The target, an ATP synthase F1 delta/epsilon subunit N-terminal domain-containing protein from a Dependentiae bacterium: MKLIISTPSSYRELSVAWLEFNAPTGNYVIQQGHAPMIMTLVPNQKLIFRLKSGKEESILIRQGMVTIGREETTAIITEQEA

The starting nanobody: QVQLQESGGGLVQAGGSLRLSCAASGSIGETELSGWYRQAPGKQRELLASIMDNGNTYYADSVKDRFTISRDNAKNTVYLQINSLKPEDTAVYYCNSIYWRPSGGGEKYWGQGTQVTVSS

Predicted complex (target, then binder):
Amino acid sequence: MKLIISTPSSYRELSVAWLEFNAPTGNYVIQQGHAPMIMTLVPNQKLIFRLKSGKEESILIRQGMVTIGREETTAIITEQEA
Amino acid sequence: QVQLQESGGGLVQAGGSLRLSCAASGSIGETELSGWYRQAPGKQRELLASIMDNGNTYYADSVKDRFTISRDNAKNTVYLQINSLKPEDTAVYYCNSIYWRPSGGGEKYWGQGTQVTVSS
């Protein structure tokens, strides 16, 4: 799955096996083929993703949103902790 | 709903071995990834090993020479063999599983953990 992470200071394009995030409607763990959607992220929760190597990375999000598209998923982060 | 139960933890002397088990029950999705994690007091939970339904495995560098993940599909059970144990391996060990629907949505489930204590 193609994951784009855009922050105020950085831009990353990644190939990931899955993405986990928290939205007001609940916890989501998604992979390639998920239906399109747009969701705000719950503040002060982790965005977690698994690289194709098997490593997991996480980012603590102060404010952001996730857009799931047909070809790619984009996390737009407006504030994050260092 | 899936329920995970870890077992096989306990007190062991340094240099010893344990086999941890993670038995799954309940409704199972189509695609699964299973993992073993640990958390020592005051530390973050860390991924140790994972296994996919196709048999592909991953190991963290800190454990890849000592730990082995495996699965028994007939029993819906994932194992972690932990060898050459050190006092630093003392932690609560958790299993998890992720199941994906064909729509690409998934659910992550955690067990409650099993304590491993390694005495010097």

Residues are numbered sequentially along each chain, not by an antibody scheme. All structures and outcomes here are predictions, with no experimental measurements behind them.

The site centered on the target's Trp18 and Val29, a hydrophobic patch covered by the nanobody's Leu33 in CDR1 and Ile98 and Trp100 in CDR3. CDR3 also formed backbone hydrogen bonds with target Val29, Gln31 and His34, while CDR2 and the framework met the stretch from target Arg50 to Glu56.

Round 1 changed the nanobody's Tyr58 to Phe and Gly104 to Phe. Tyr58 had rested against target Ser53, Gly54 and Lys55, and Gly104 had bonded to the backbone of target Gln31. The result was a large predicted loss, with no reliable binding pose. The loop may need glycine's flexibility, though the missing tyrosine hydroxyl could also have mattered.

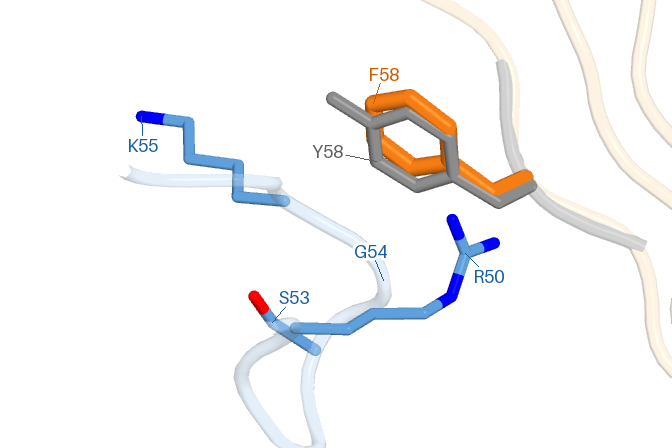
Tyr58 to Phe overlaid on the earlier pose, with the old side chain gray, the new one orange, and target Arg50 and Ser53 through Lys55 blue. Here and below, any dashes link polar atoms that lie close in one sampled model; the discussion ignores those that don't recur across predictions.

Round 2 made three substitutions in CDR3: Ile98 to Thr, Ser103 to Gly and Gly104 to Pro. Ile98 had touched target Trp18 and Val29, while the others had backbone bonds to target His34 and Gln31, respectively. The predicted effect was negative, and the placement became uncertain. Proline's restricted backbone and threonine's polarity were both plausible causes.

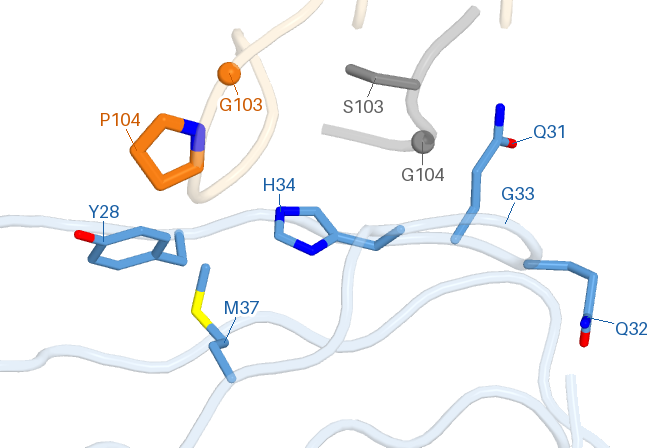
Gly104 to Pro and Ser103 to Gly, overlaid near target Gln31 through His34.

Round 3 changed Leu33 to Tyr, beside target Trp18 and Arg50, and Tyr58 to Gln, beside target Ser53 through Lys55. The variant was inferior by the score and had no clear pose. Crowding at 33 or losing the flat ring at 58 could explain this.

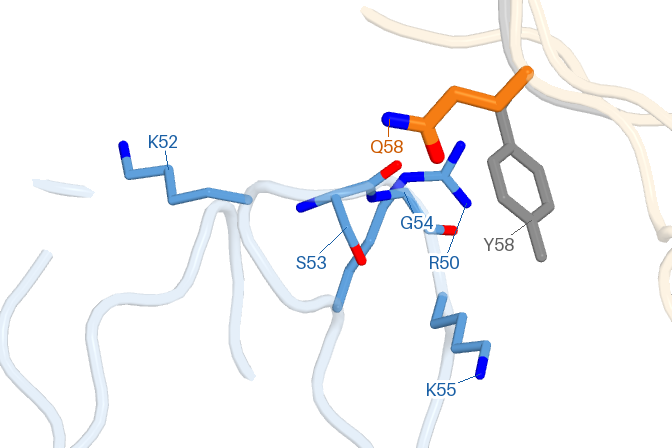
Tyr58 to Gln, overlaid near target Ser53, Gly54 and Lys55.

Round 4 changed only Trp100 to Phe, where the indole had covered target Trp18, Val29 and Gln31. This was predicted to stabilize the complex and became the running best. Phenylalanine kept those contacts and added target Ile30, suggesting that the smaller ring fitted more snugly. Target Arg50 also switched its hydrogen bond from the nanobody's Ser50 to its Tyr37.

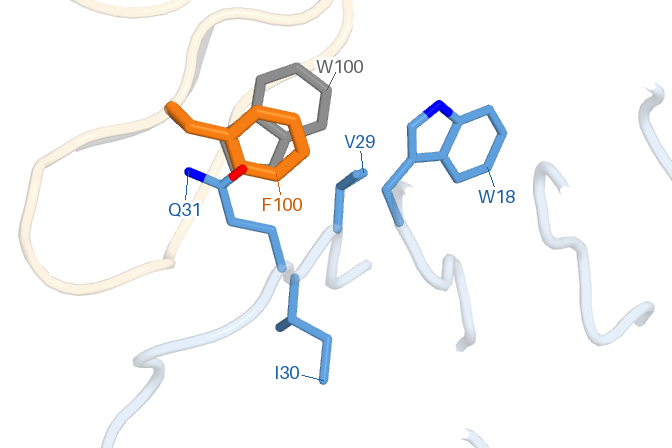
Trp100 to Phe beside target Trp18, Val29, Ile30 and Gln31.

Round 5 took that ring, lying against target Trp18 and Val29 through Gln31, and changed Phe100 to Asp. A large predicted loss followed, and no dependable pose emerged. Aspartate probably gave up hydrophobic packing while bringing a charge that was costly to bury.

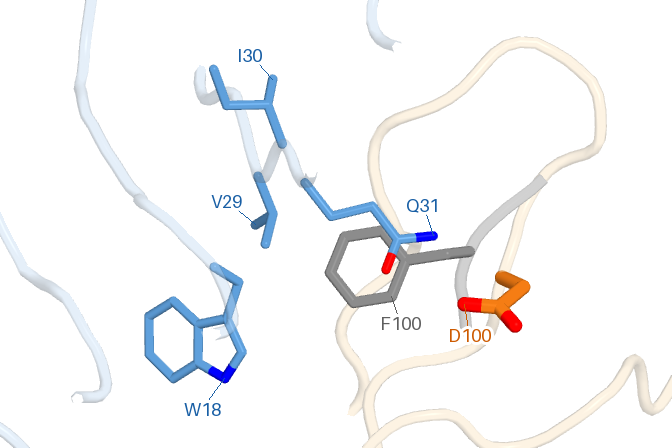
Phe100 to Asp, overlaid near target Trp18 and Val29 through Gln31.

Round 6 changed Ile98 to Phe, at the contact with target Trp18 and Val29. It was predicted to be highly damaging, leaving the binding mode unresolved. Hydrophobicity alone was apparently insufficient, and the ring was probably too bulky for this space.

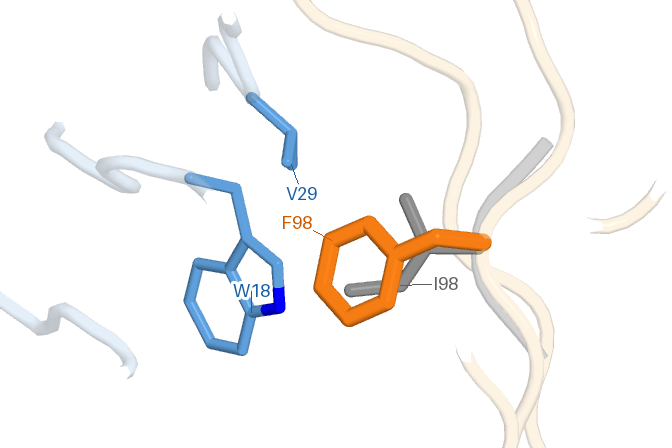
Ile98 to Phe, overlaid near target Trp18 and Val29.

Round 7 combined Ile98 to Tyr with Phe100 to Asp, replacing two residues that shared target Trp18 and Val29. The predicted effect was negative. The nanobody adopted a different pose, with Tyr98 against target Lys46, Ile48 and Ser58, hydrogen bonding to the serine, and Asp100 grazing Lys46. These contacts apparently did not make up for the original ones.

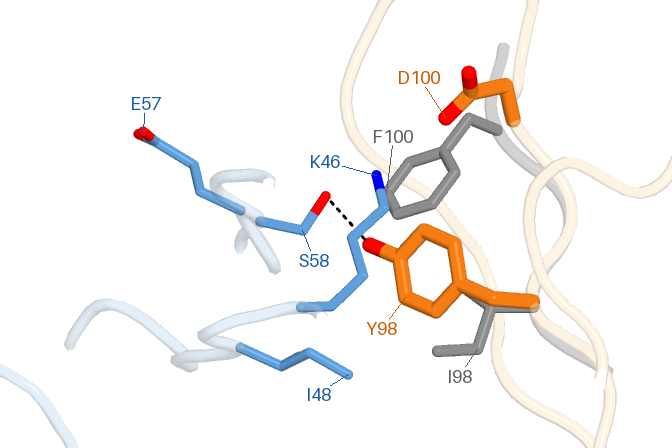
Ile98 to Tyr and Phe100 to Asp near target Lys46, Ile48 and Ser58, with the old binder overlaid on the new pose.

Round 8 changed Met52 to Leu in CDR2 and Ser103 to Gly. Met52 had only brushed target Lys52 and Gly54, and Ser103 had bonded to the backbone of target His34. The pair brought a predicted gain and was carried forward. Leu52 kept the same light contacts, while Gly103 skimmed target Gly33 through Ala35 without the hydrogen bond. The contacts did not explain the gain, and neither substitution was tested alone.

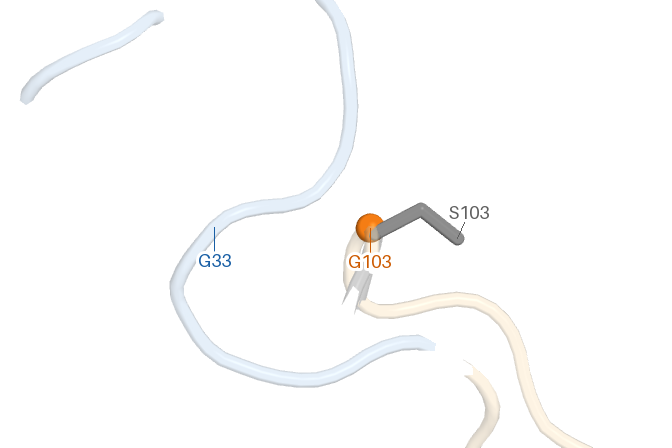
Ser103 to Gly beside target Gly33.

Round 9 changed Leu33 to Ala, at the contact with target Trp18, and Asp53 to Ile, which had no consistent partner. This was predicted to destabilize the complex. Ala33 scarcely reached target Trp18 and Arg50, Ile53 found no steady contact, and the nanobody's Ile98 lost its packing against target Val29. Thinner coverage of the patch was a plausible cause.

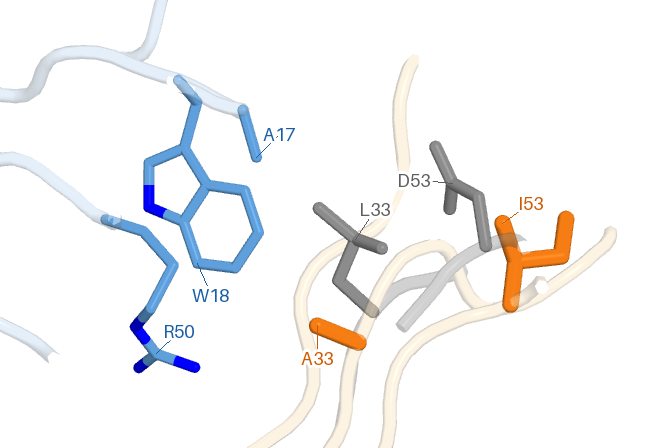
Leu33 to Ala and Asp53 to Ile, with target Ala17, Trp18 and Arg50.

Round 10 paired Tyr58 to Leu with Gly106 to Arg. The tyrosine had lain against target Gly54 and Lys55, and the glycine had bonded to the backbone of target Val29. The variant was far inferior by the score and could not be placed reliably. Arginine may have crowded the backbone pairing, or leucine may have been a poor replacement for the flat ring.

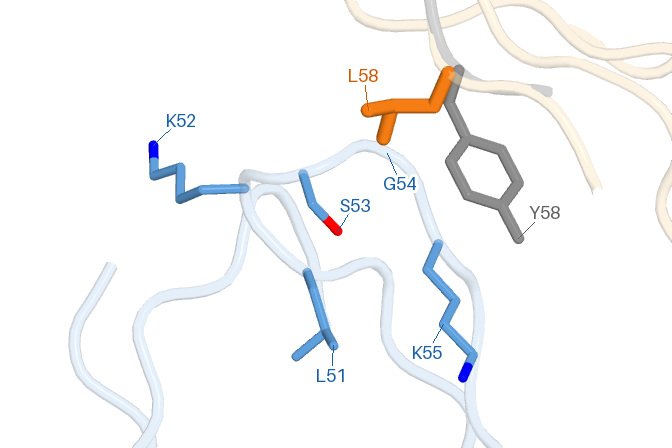
Tyr58 to Leu, overlaid near target Leu51 through Lys55.

Round 11 changed Ser50 to Tyr and Phe100 to Tyr. Ser50 had hydrogen bonded to the backbone of target Gly54, while Phe100 covered the hydrophobic patch. The predicted effect was strongly negative, with no convincing pose. A ring may not have fitted at 50, and a hydroxyl at 100 may have lacked a partner.

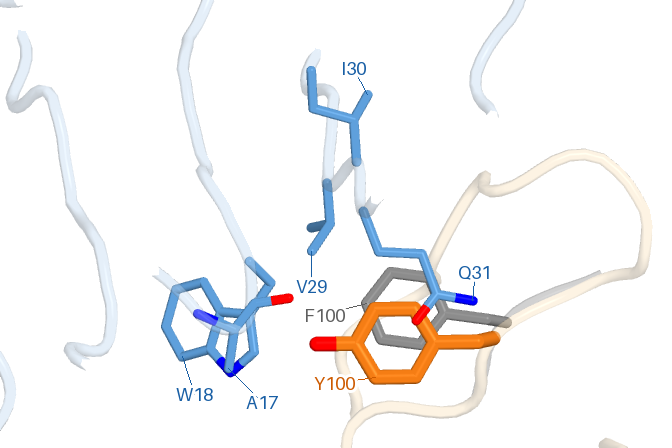
Phe100 to Tyr, overlaid near target Ala17, Trp18 and Val29 through Gln31.

Round 12 changed Leu33 to Phe, Phe100 to Leu and Gly103 to Met. The first two had shared target Trp18, and Gly103 had skimmed target Gly33 through Ala35. Together they produced a large predicted loss and an uncertain pose. Swapping the ring and the branched chain may have spoiled the fit, though methionine could also have disturbed the loop.

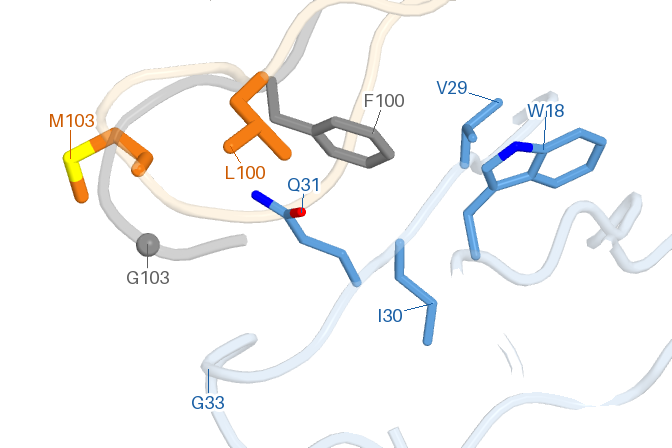
Phe100 to Leu and Gly103 to Met, overlaid near target Trp18, Val29 and Gly33.

Round 13 altered the same two neighbors of target Trp18, changing Leu33 to Tyr and Phe100 to Arg. This was predicted to destabilize the complex severely, and no trustworthy pose remained. Extra bulk and a charge probably suited the hydrophobic patch poorly.

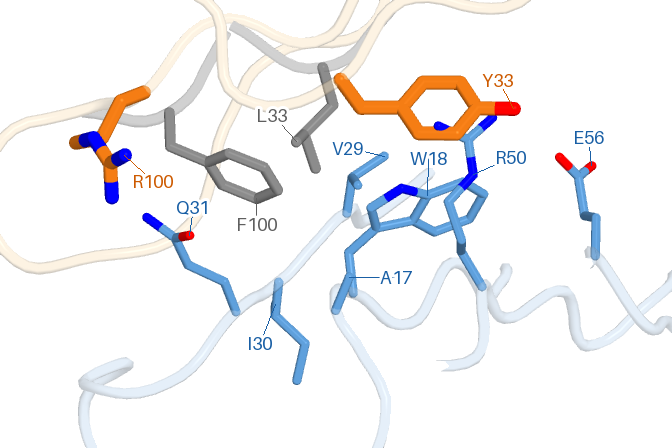
Leu33 to Tyr and Phe100 to Arg, overlaid near target Trp18, Val29 and Arg50.

Round 14 changed Glu32 to Pro, Ile98 to Val and Gly105 to Ile. Glu32 had no steady partner, Ile98 lay against target Trp18 and Val29, and Gly105 brushed target Val29 and His34. The combination was predicted to be highly advantageous and became the running best. Val98 packed against Trp18 alone, Pro32 had no steady contact, and Ile105 touched the same residues as lightly as glycine had. The contacts offered no explanation. Stiffer loops might have helped, but no single substitution could be credited.

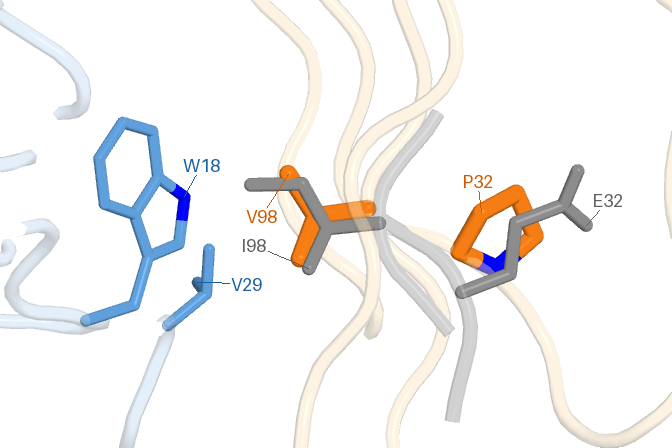
Ile98 to Val and Glu32 to Pro, with target Trp18 and Val29.

Round 15 changed Leu52 to Met and Phe100 to Tyr. Leu52 had grazed target Ala17, Arg50, Lys52 and Gly54, while Phe100 sat on the patch. The predicted loss was large, and the pose was unresolved. Since methionine had been compatible with earlier poses, suspicion fell on the added hydroxyl at 100.

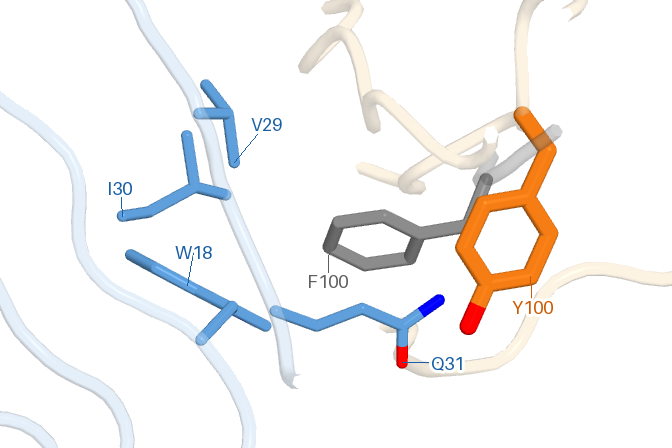
Phe100 to Tyr, overlaid near target Trp18 and Val29 through Gln31.

Round 16 changed Phe100 to Trp, on the patch, and Gly104 to Arg, at the backbone bond to target Gln31. The variant was far inferior by the score, with no reliable placement. Tryptophan had already compared unfavorably with phenylalanine but had supported a pose, so losing the glycine probably added to the damage.

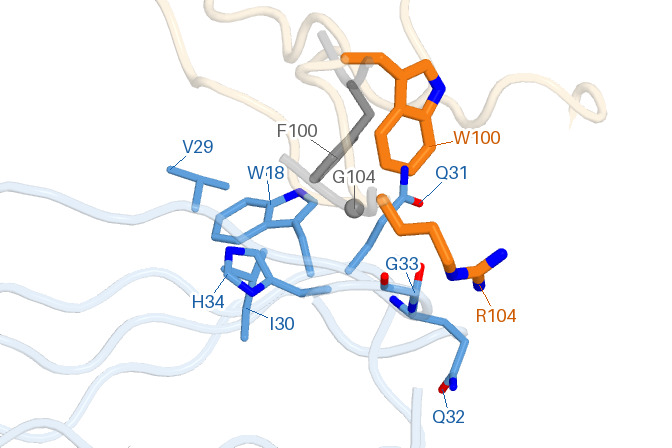
Phe100 to Trp and Gly104 to Arg, overlaid near target Trp18 and Val29 through His34.

Round 17 changed Leu33 to Tyr, Leu52 to Phe and Val98 to Phe. Leu33 and Val98 had pressed against target Trp18, while Leu52 lightly touched target Ala17, Arg50, Lys52 and Gly54. The predicted effect was strongly negative, and no clear pose emerged. The added rings probably overfilled the interface.

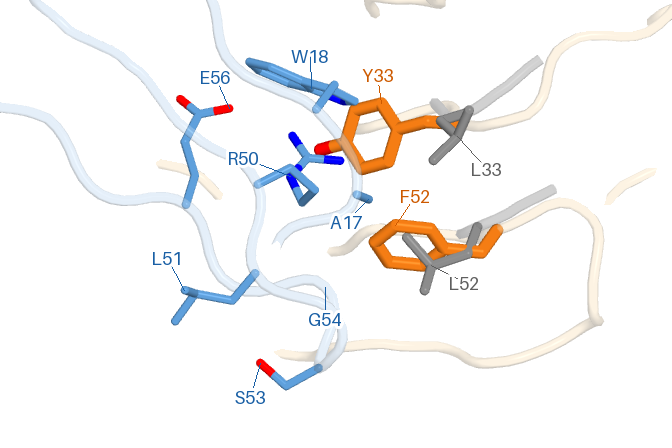
Leu52 to Phe and Leu33 to Tyr, overlaid near target Trp18, Arg50 and Gly54.

The best design overall came from round 14 and was far superior to the start by the score. It carried Glu32 to Pro, Met52 to Leu, Ile98 to Val, Trp100 to Phe, Ser103 to Gly and Gly105 to Ile, and its interface was predicted with confidence.

Its sequence: QVQLQESGGGLVQAGGSLRLSCAASGSIGETPLSGWYRQAPGKQRELLASILDNGNTYYADSVKDRFTISRDNAKNTVYLQINSLKPEDTAVYYCNSVYFRPGGIGEKYWGQGTQVTVSS

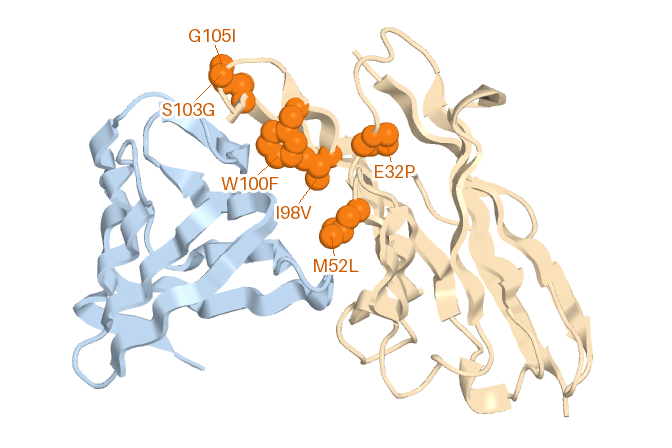
The final complex, with the target pale blue, the nanobody pale orange and side chains that differ from the start as orange spheres.

Against this target, the predictions favored closely fitted hydrophobic side chains around its Trp18: leucine at binder position 33, valine or isoleucine at 98, and phenylalanine at 100. They also favored keeping Gly104 and Gly106, which paired with the backbone of target Gln31 and Val29. Around this core, the binder's Tyr58 lay against target Gly54 and Lys55, Ser50 bonded to target Gly54, Tyr37 bonded to target Arg50 and Glu56, Leu47 met target Lys55 and Glu56, and Lys108 formed a salt bridge with target Glu20. Tyr37, Leu47 and Lys108 were never varied.

The clearest things to avoid were aspartate at 100 and phenylalanine at 98, each a large predicted loss on its own. With less certainty, because the substitutions came in combinations, the predictions also disfavored rings or alanine at 33, tyrosine, leucine or arginine at 100, and replacing Ser50, Tyr58 or either backbone-pairing glycine.